# Fitting a nanobody to a RelE/ParE family toxin

The surface this binder covers is formed mainly by helices and a neighbouring strand, with nonpolar side chains lying among polar and charged ones. It belongs to a type II toxin-antitoxin system RelE/ParE family toxin from Verrucomicrobiae, and the binder is a 122-residue nanobody. All structures and binding outcomes here are computed predictions, not experimental measurements.

Target sequence: MAASVIFHHLVQKDVNGVLRYYADEVVEALAGLFYNALLRSVDRALTNPQHFHFLRDPVRRANIPKFPYHFLYRETPHGIRILVLRHHKRHPLFGMRRK

Starting nanobody: QWQLVESGGGLVQAGGSLRLSCTASGFFFSVLAVGWYRQTAGNEREWVAAINPDGGTKYADSVKGRFTISRDNAKNTVYLQMNSLKPEDTAVYYCAAKVGFGRNFRGNYDYWGQGTPVTVSS

Modelled complex:
Amino acid sequence: MAASVIFHHLVQKDVNGVLRYYADEVVEALAGLFYNALLRSVDRALTNPQHFHFLRDPVRRANIPKFPYHFLYRETPHGIRILVLRHHKRHPLFGMRRK
Amino acid sequence: QWQLVESGGGLVQAGGSLRLSCTASGFFFSVLAVGWYRQTAGNEREWVAAINPDGGTKYADSVKGRFTISRDNAKNTVYLQMNSLKPEDTAVYYCAAKVGFGRNFRGNYDYWGQGTPVTVSS
């Protein structure tokens, strides 16, 4: 049985926003680096869901190395569910009502 | 986990048509630019066409007017409709993906499929 990642449907909009910011305001290559870092962090959370600290049980926060963004996720019976991607300085309640 | 899989290749007579599919799994598909490359034995891969997240497309001169690239984000799939096929279109066709919000359709792609062979006979 393979572990799986489930994304809240608004996470795609969260990711699009960050990628467009980097591509438009800096350079497309940086958007690619962010995307790869995001995917590696998701893989790490999936491989060991308890690796990252709780923000608020059962929700954990995974920082994306070298970028000022993190995602919030919770463990599921078959893997993890990612709730939100946000900037470190985003309002702390942003995405907290996503299930 | 992160996979691109091509399908739809085969044998077809010159003047015929084929539709190739590239299905992505394990990605945020809607942020990806997807491109098609082709390769004959002993040669480097040749860029064929690409589609950006916003639906913008670009084609190599050798296929303009004959090939159409499109996407269906609900199915995580990009299609290459190949019409008016010529023997020189014979190749292994690869799909490739990257994050692509810019206009660099031919830039380095990070993710690659295994390829689907297309043979166009006289």

Numbering runs sequentially along each chain and follows no antibody scheme. Each step makes one or more substitutions in the current lead, the best binder design so far.

## First contacts in the CDR1 and CDR3 loops

Binder Phe28, in CDR1, rests against target Phe7, Val11, Val15, Tyr35 and Leu39. Does F28L improve or worsen predicted binding?

Result: Neither; it looks neutral, and the lead is unchanged. Leucine touches target Phe7, Gln12 and Val15 and makes a backbone hydrogen bond to Tyr35, while salt bridges to target Arg20 and Glu28 disappear. Gains and losses may cancel.

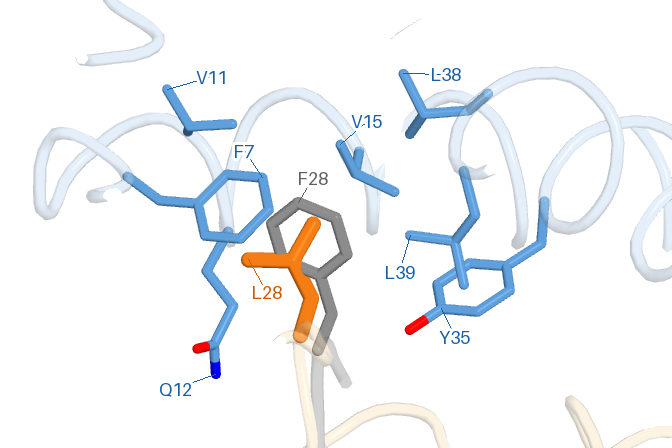
F28L beside target Phe7, Val15 and Tyr35, with the old side chain gray, the new one orange and target residues blue. Each close-up shows one of several predicted models, with close polar atoms joined by dashes; the text follows the consensus of the predictions, so the two can differ.

Binder Val99, in CDR3, lies against target Leu19, Ala31, Gly32 and Tyr35. Does V99T weaken the modelled interaction?

Result: Yes, it is predicted to weaken, and no reliable bound arrangement emerges. Threonine has valine's shape but replaces a methyl with a hydroxyl, which probably suits this nonpolar patch poorly.

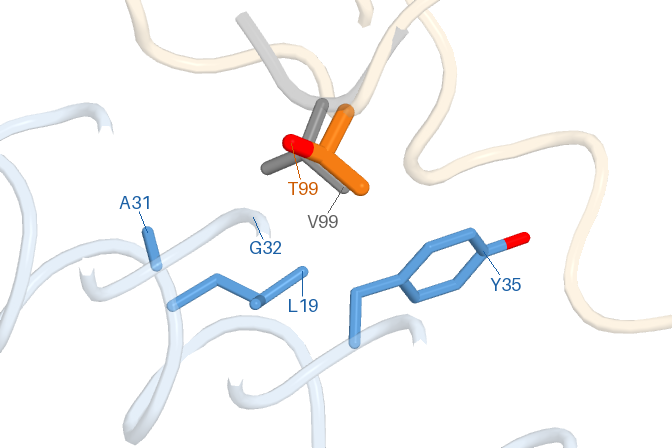
V99T with target Leu19, Ala31, Gly32 and Tyr35.

Binder Phe101, also in CDR3, covers target Leu19 and Arg20. Does the F101L variant lose predicted affinity?

Result: Yes, computed affinity is lost, and the binder's placement becomes uncertain. A flat ring may cover the target's leucine and arginine better than a smaller, branched side chain can.

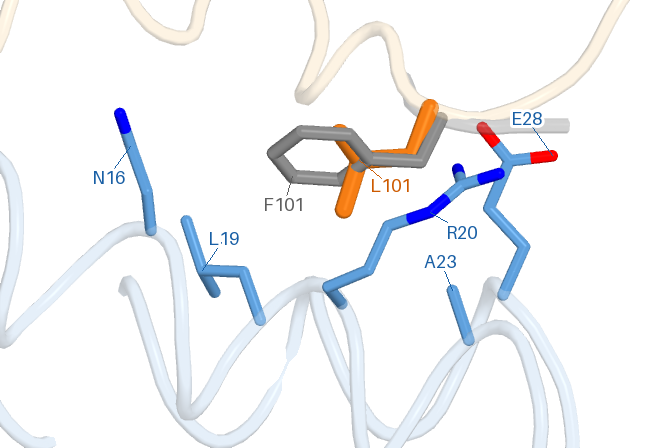
F101L near target Leu19, Arg20 and Ala23.

Binder Val31, in CDR1, touches target Leu19 and Tyr35, near Phe101's site on target Leu19 and Arg20. Is V31I+F101L worth making?

Result: Probably not; binding is predicted to fall, again without a dependable model of the complex. The larger isoleucine does not rescue F101L, though its own effect is unknown.

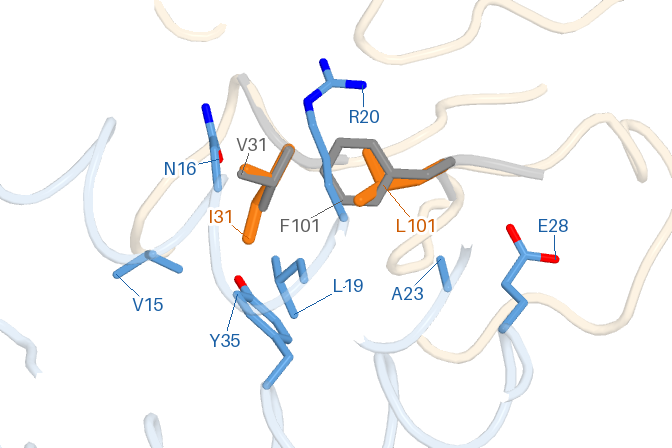
V31I+F101L among target Val15, Leu19, Arg20 and Tyr35.

Binder Asp110, in CDR3, makes no consistent contact with the target. Would D110T be expected to make a weaker binder?

Result: Not weaker; it is predicted to be stronger, and D110T joins the current lead. Threonine makes no consistent contact either, so contacts do not explain the gain.

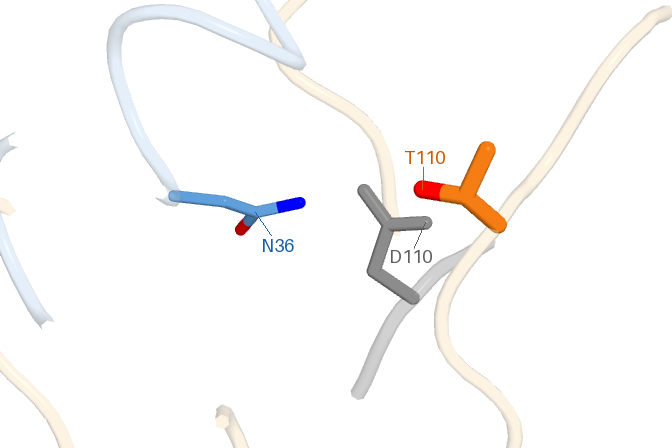
D110T shown with target Asn36.

## CDR1 against target Phe7 and Tyr35

In the new lead, binder Phe28 touches target Phe7, Val11, Gln12, Val15 and Tyr35. Is F28L a favourable change here?

Result: No, it is predicted to be unfavourable. Leucine keeps those neighbours and adds a backbone hydrogen bond to target Tyr35, but binder Phe27 loses its own bond there, and the salt bridge from binder Lys98 to target Glu28 breaks. The effect of this substitution appears to depend on its background.

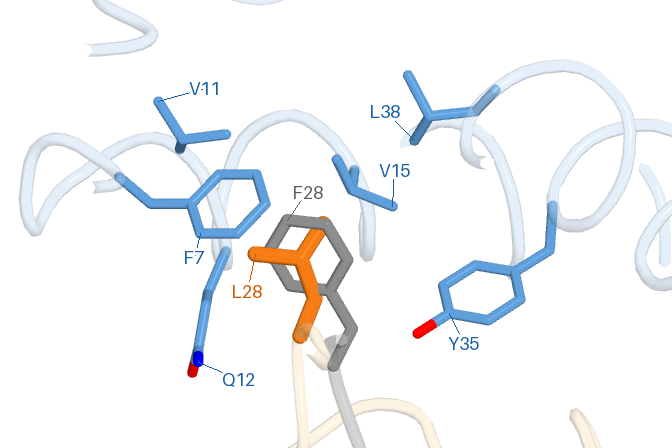
F28L with target Phe7, Val11, Gln12, Val15 and Tyr35.

Binder Phe27 leans on target Val5, Phe7 and Leu39, with a backbone hydrogen bond to Tyr35. Does F27I improve or worsen computed binding?

Result: It worsens predicted binding. Isoleucine keeps everything except the contact with target Val5, perhaps because it lacks the ring's reach.

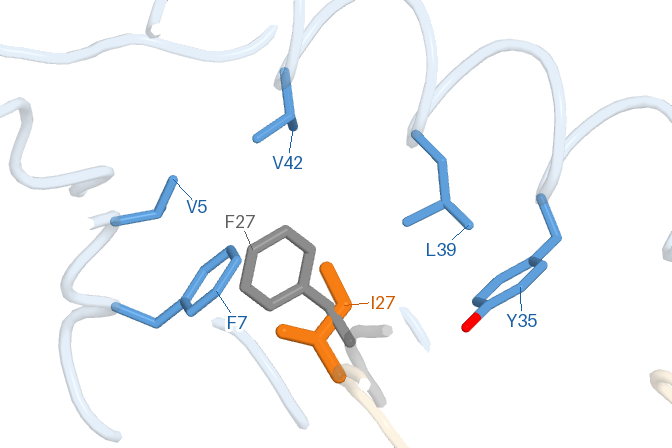
F27I beside target Val5, Phe7, Tyr35 and Leu39.

Binder Phe28 still occupies the patch around target Phe7 and Val15, and binder Ser30 hydrogen-bonds to target Gln12. Does F28V+S30G weaken the modelled interaction?

Result: No, it is predicted to tighten greatly, and both substitutions are carried forward. Val28 touches target Phe7, Gln12 and Val15 and makes a backbone hydrogen bond to Tyr35, while Gly30 only grazes Gln12.

Elsewhere, binder Gln1 gains a backbone hydrogen bond to target Asp43, and binder Val31 reaches target Asn16. Binder Phe27 leaves target Val5 and Phe7 and trades its bond to Tyr35 for packing against it. The loop seems to settle differently, although this step cannot divide the credit between the substitutions.

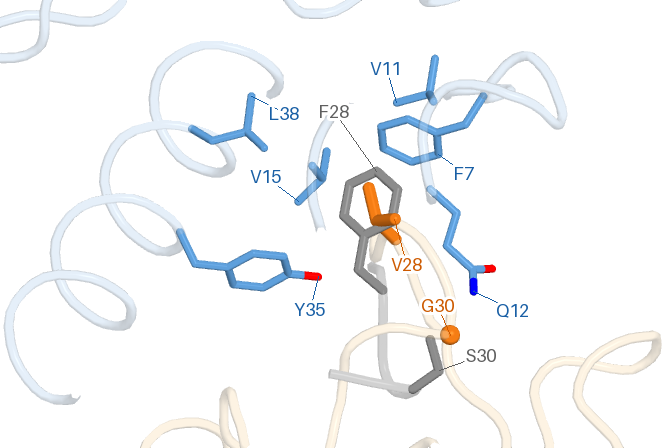
F28V+S30G with target Phe7, Gln12, Val15 and Tyr35.

Binder Phe27 now lies on target Tyr35 and Leu39, and binder Gly30 skims target Gln12. Does the F27Y+G30S variant lose predicted affinity?

Result: Yes, the computed loss is large. Tyr27 touches target Val5, Phe7, Leu39 and Val42 and hydrogen-bonds to Asp43 and, through its backbone, Tyr35. Ser30 hardly meets target Gln12. Binder Val28 loses its packing on target Phe7, Gln12 and Val15, which may outweigh the additions, but neither substitution can be blamed alone.

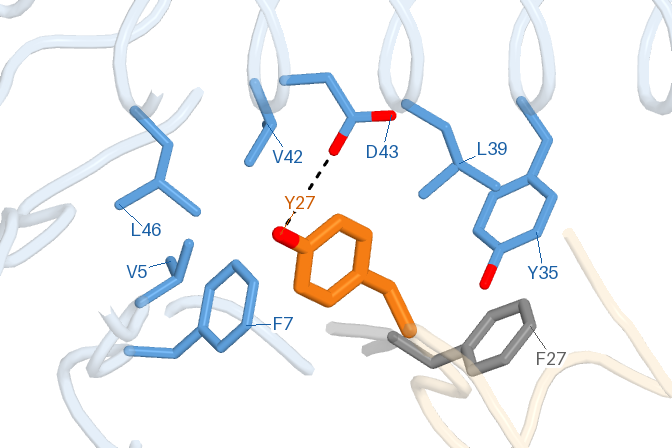
F27Y among target Val5, Phe7, Tyr35, Leu39 and Asp43.

Binder Val28 sits against target Phe7, Gln12 and Val15, with its backbone bonded to Tyr35. Is V28F worth making while Gly30 stays?

Result: Probably not; binding is predicted to fall sharply. The ring reaches target Val11 and Leu38, but the backbone bond goes, as do the binder's contacts with target Asp43 and Asn16. Valine itself therefore matters in this lead. Since leucine does not outperform phenylalanine in earlier steps, valine's short, beta-branched shape may be what fits.

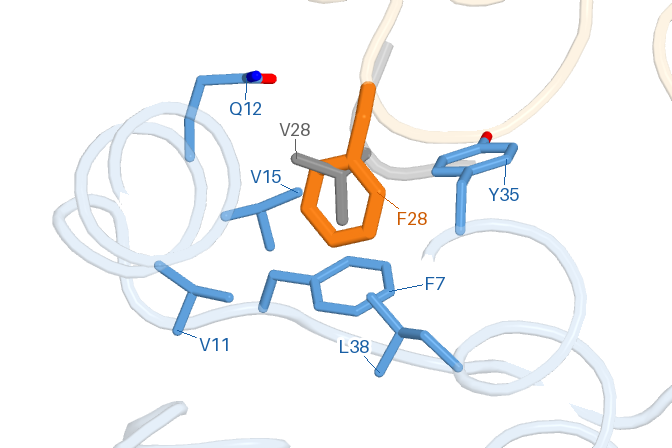
V28F beside target Phe7, Val11, Val15, Tyr35 and Leu38.

## Along the target's strand and across its helices

Binder Gly26, in CDR1, only brushes target Phe7 and Leu39. Would G26W be expected to make a weaker binder?

Result: Yes, a far weaker one is predicted. Tryptophan meets target Val5, but binder Gln1 loses its bond to target Asp43, and binder Val28 leaves target Val15. The bulky ring may displace the loop.

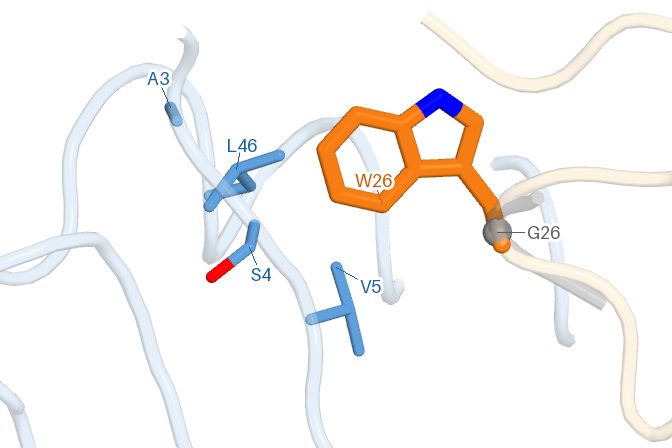
G26W with target Ala3, Ser4, Val5 and Leu46.

Binder Tyr111, in CDR3, rests on target Tyr35 and Leu39 and hydrogen-bonds to Asn36. Is Y111F a favourable change?

Result: No, the prediction is unfavourable. Phenylalanine preserves the packing but lacks the hydroxyl for target Asn36. That lost bond is the likely cost, despite a new backbone hydrogen bond from binder Gly30 to target Gln12.

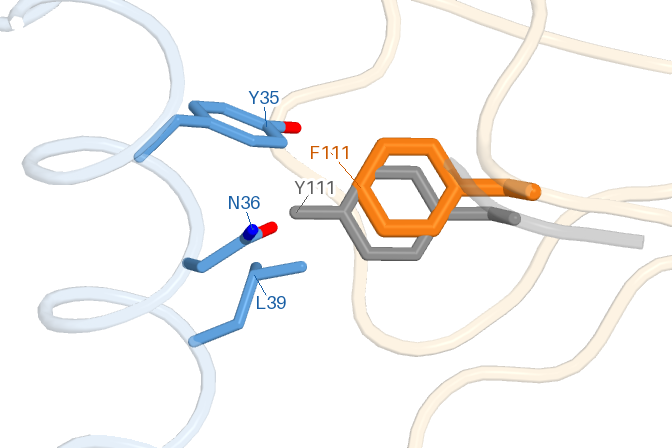
Y111F beside target Tyr35, Asn36 and Leu39.

Binder Val28 contacts target Phe7, Gln12, Val15 and Tyr35, while binder Val99 contacts target Leu19 and Tyr35. Does V28F+V99I improve or worsen computed binding?

Result: It greatly worsens predicted binding. Phe28 again reaches target Val11 and Leu38 without the backbone bond to Tyr35, and Ile99 keeps target Tyr35 but loses Leu19. V28F alone brings a large predicted loss, so the part played by V99I is unclear.

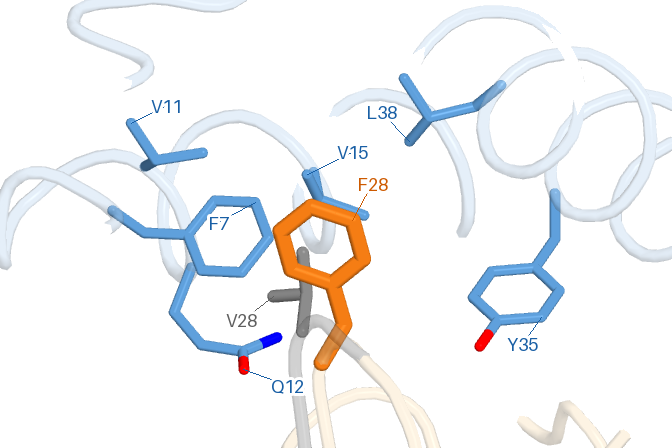
V28F with target Phe7, Val11, Val15, Tyr35 and Leu38.

Binder Val31 nestles among target Val15, Asn16, Leu19 and Tyr35. Does V31Y weaken the modelled interaction?

Result: Yes, it is predicted to weaken greatly. Tyrosine keeps target Asn16 and Leu19 and hydrogen-bonds to Arg20, but gives up Val15 and Tyr35. Binder Gln1 also loses its bond to target Asp43. The ring is probably too large for valine's space.

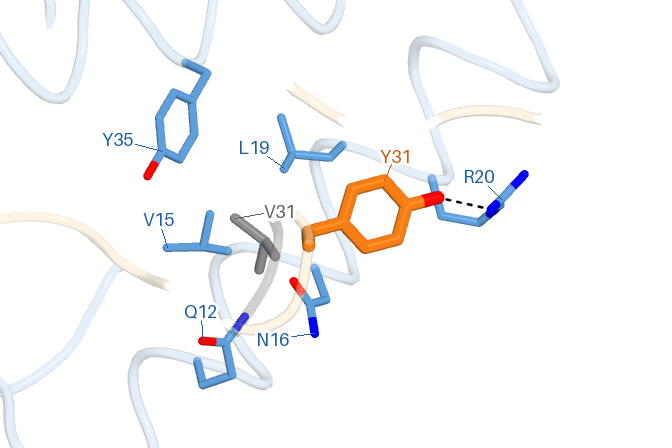
V31Y among target Val15, Asn16, Leu19, Arg20 and Tyr35.

Binder Gly30 makes only glancing contact with target Gln12. Does the G30A variant lose predicted affinity?

Result: Yes, computed affinity is lost, even though alanine packs against target Gln12. Contacts do not explain this; the loop may prefer a backbone shape that glycine adopts more easily.

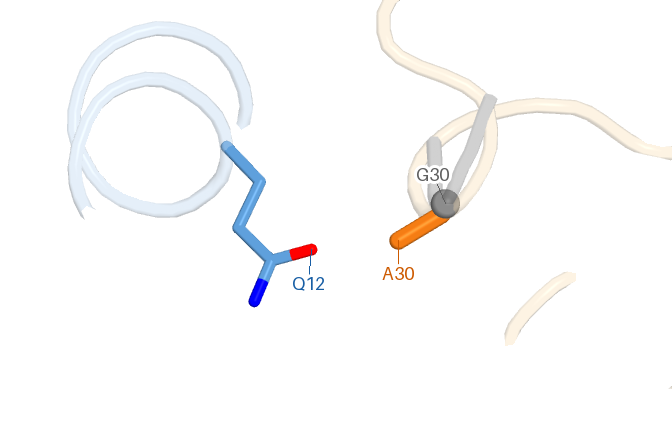
G30A next to target Gln12.

Binder Gly26 still scarcely meets target Phe7 and Leu39. Would G26N be expected to make a weaker binder?

Result: Not weaker; the prediction is for a stronger one, and G26N enters the current lead. Asparagine lies against target Val5 and hydrogen-bonds to its backbone. A small amide can plausibly pair with the strand without the crowding suggested for tryptophan.

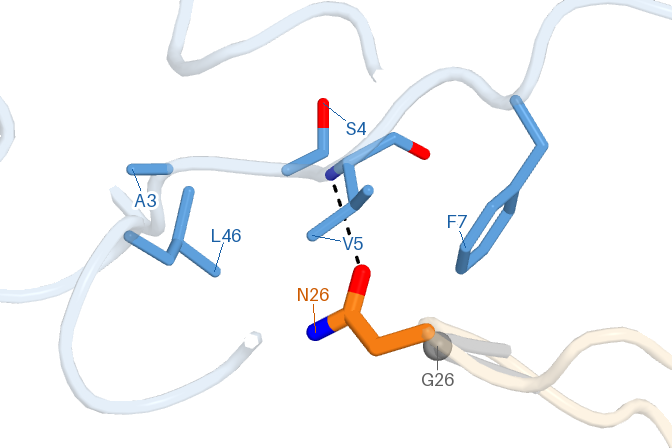
G26N beside target Ala3, Ser4, Val5 and Phe7.

Binder Val28 packs against target Phe7, Gln12, Val15 and Tyr35, while binder Lys98, in CDR3, now has no steady partner. Is V28F+K98R a favourable change?

Result: No, it is predicted to be strongly unfavourable. Arg98 forms a salt bridge with target Glu28, but Phe28 lacks valine's backbone bond to target Tyr35. Binder Asn26 leaves target Val5, and binder Gln1 loses target Asp43. The losses resemble those of V28F alone, and K98R cannot be judged separately.

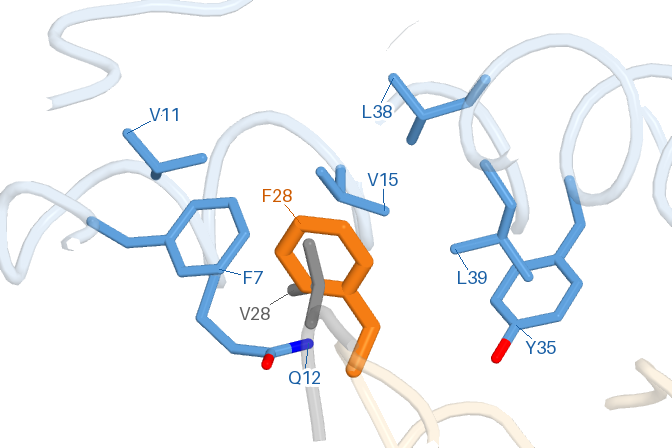
V28F among target Phe7, Val11, Val15, Tyr35 and Leu38.

## The whole interface

The best design overall carries G26N+F28V+S30G+D110T. It is predicted to bind far better than the starting nanobody, with a confidently modelled interface.

Final nanobody: QWQLVESGGGLVQAGGSLRLSCTASNFVFGVLAVGWYRQTAGNEREWVAAINPDGGTKYADSVKGRFTISRDNAKNTVYLQMNSLKPEDTAVYYCAAKVGFGRNFRGNYTYWGQGTPVTVSS

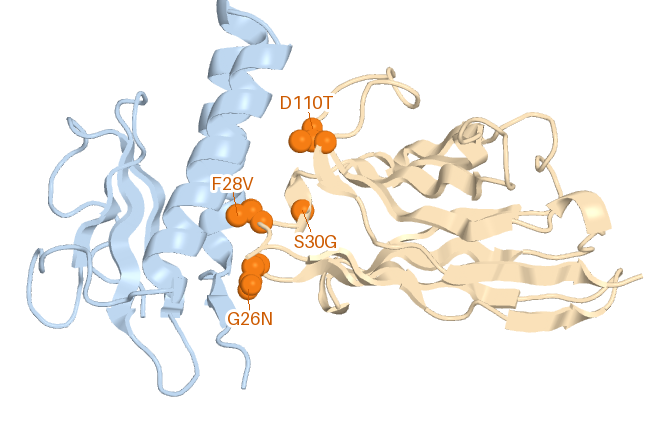
The final complex, with the target pale blue, the binder pale orange and side chains that differ from the start as orange spheres.

The predictions favour a binder that surrounds target Tyr35 with nonpolar side chains from both loops: Phe27, Val28, Val31 and Leu32 in CDR1, and Val99 and Tyr111 in CDR3. Compact valines suit binder positions 28, 31 and 99, while aromatic rings suit 27 and 101, the latter covering target Leu19, Arg20 and Ala23.

Around that core, they favour hydrogen bonds from binder Asn26 to the backbone of target Val5, from binder Tyr111 to target Asn36, and from the backbone of binder Gln1 to target Asp43. Glycine at binder position 30 and threonine at 110 are also preferred, for reasons the contacts leave open.

They argue against large rings at binder positions 26, 28 and 31, against threonine at 99, and against removing the rings at 27 and 101 or the hydroxyl at 111. On this surface, a new hydrogen bond or salt bridge is not expected to pay for disturbing the fit of CDR1.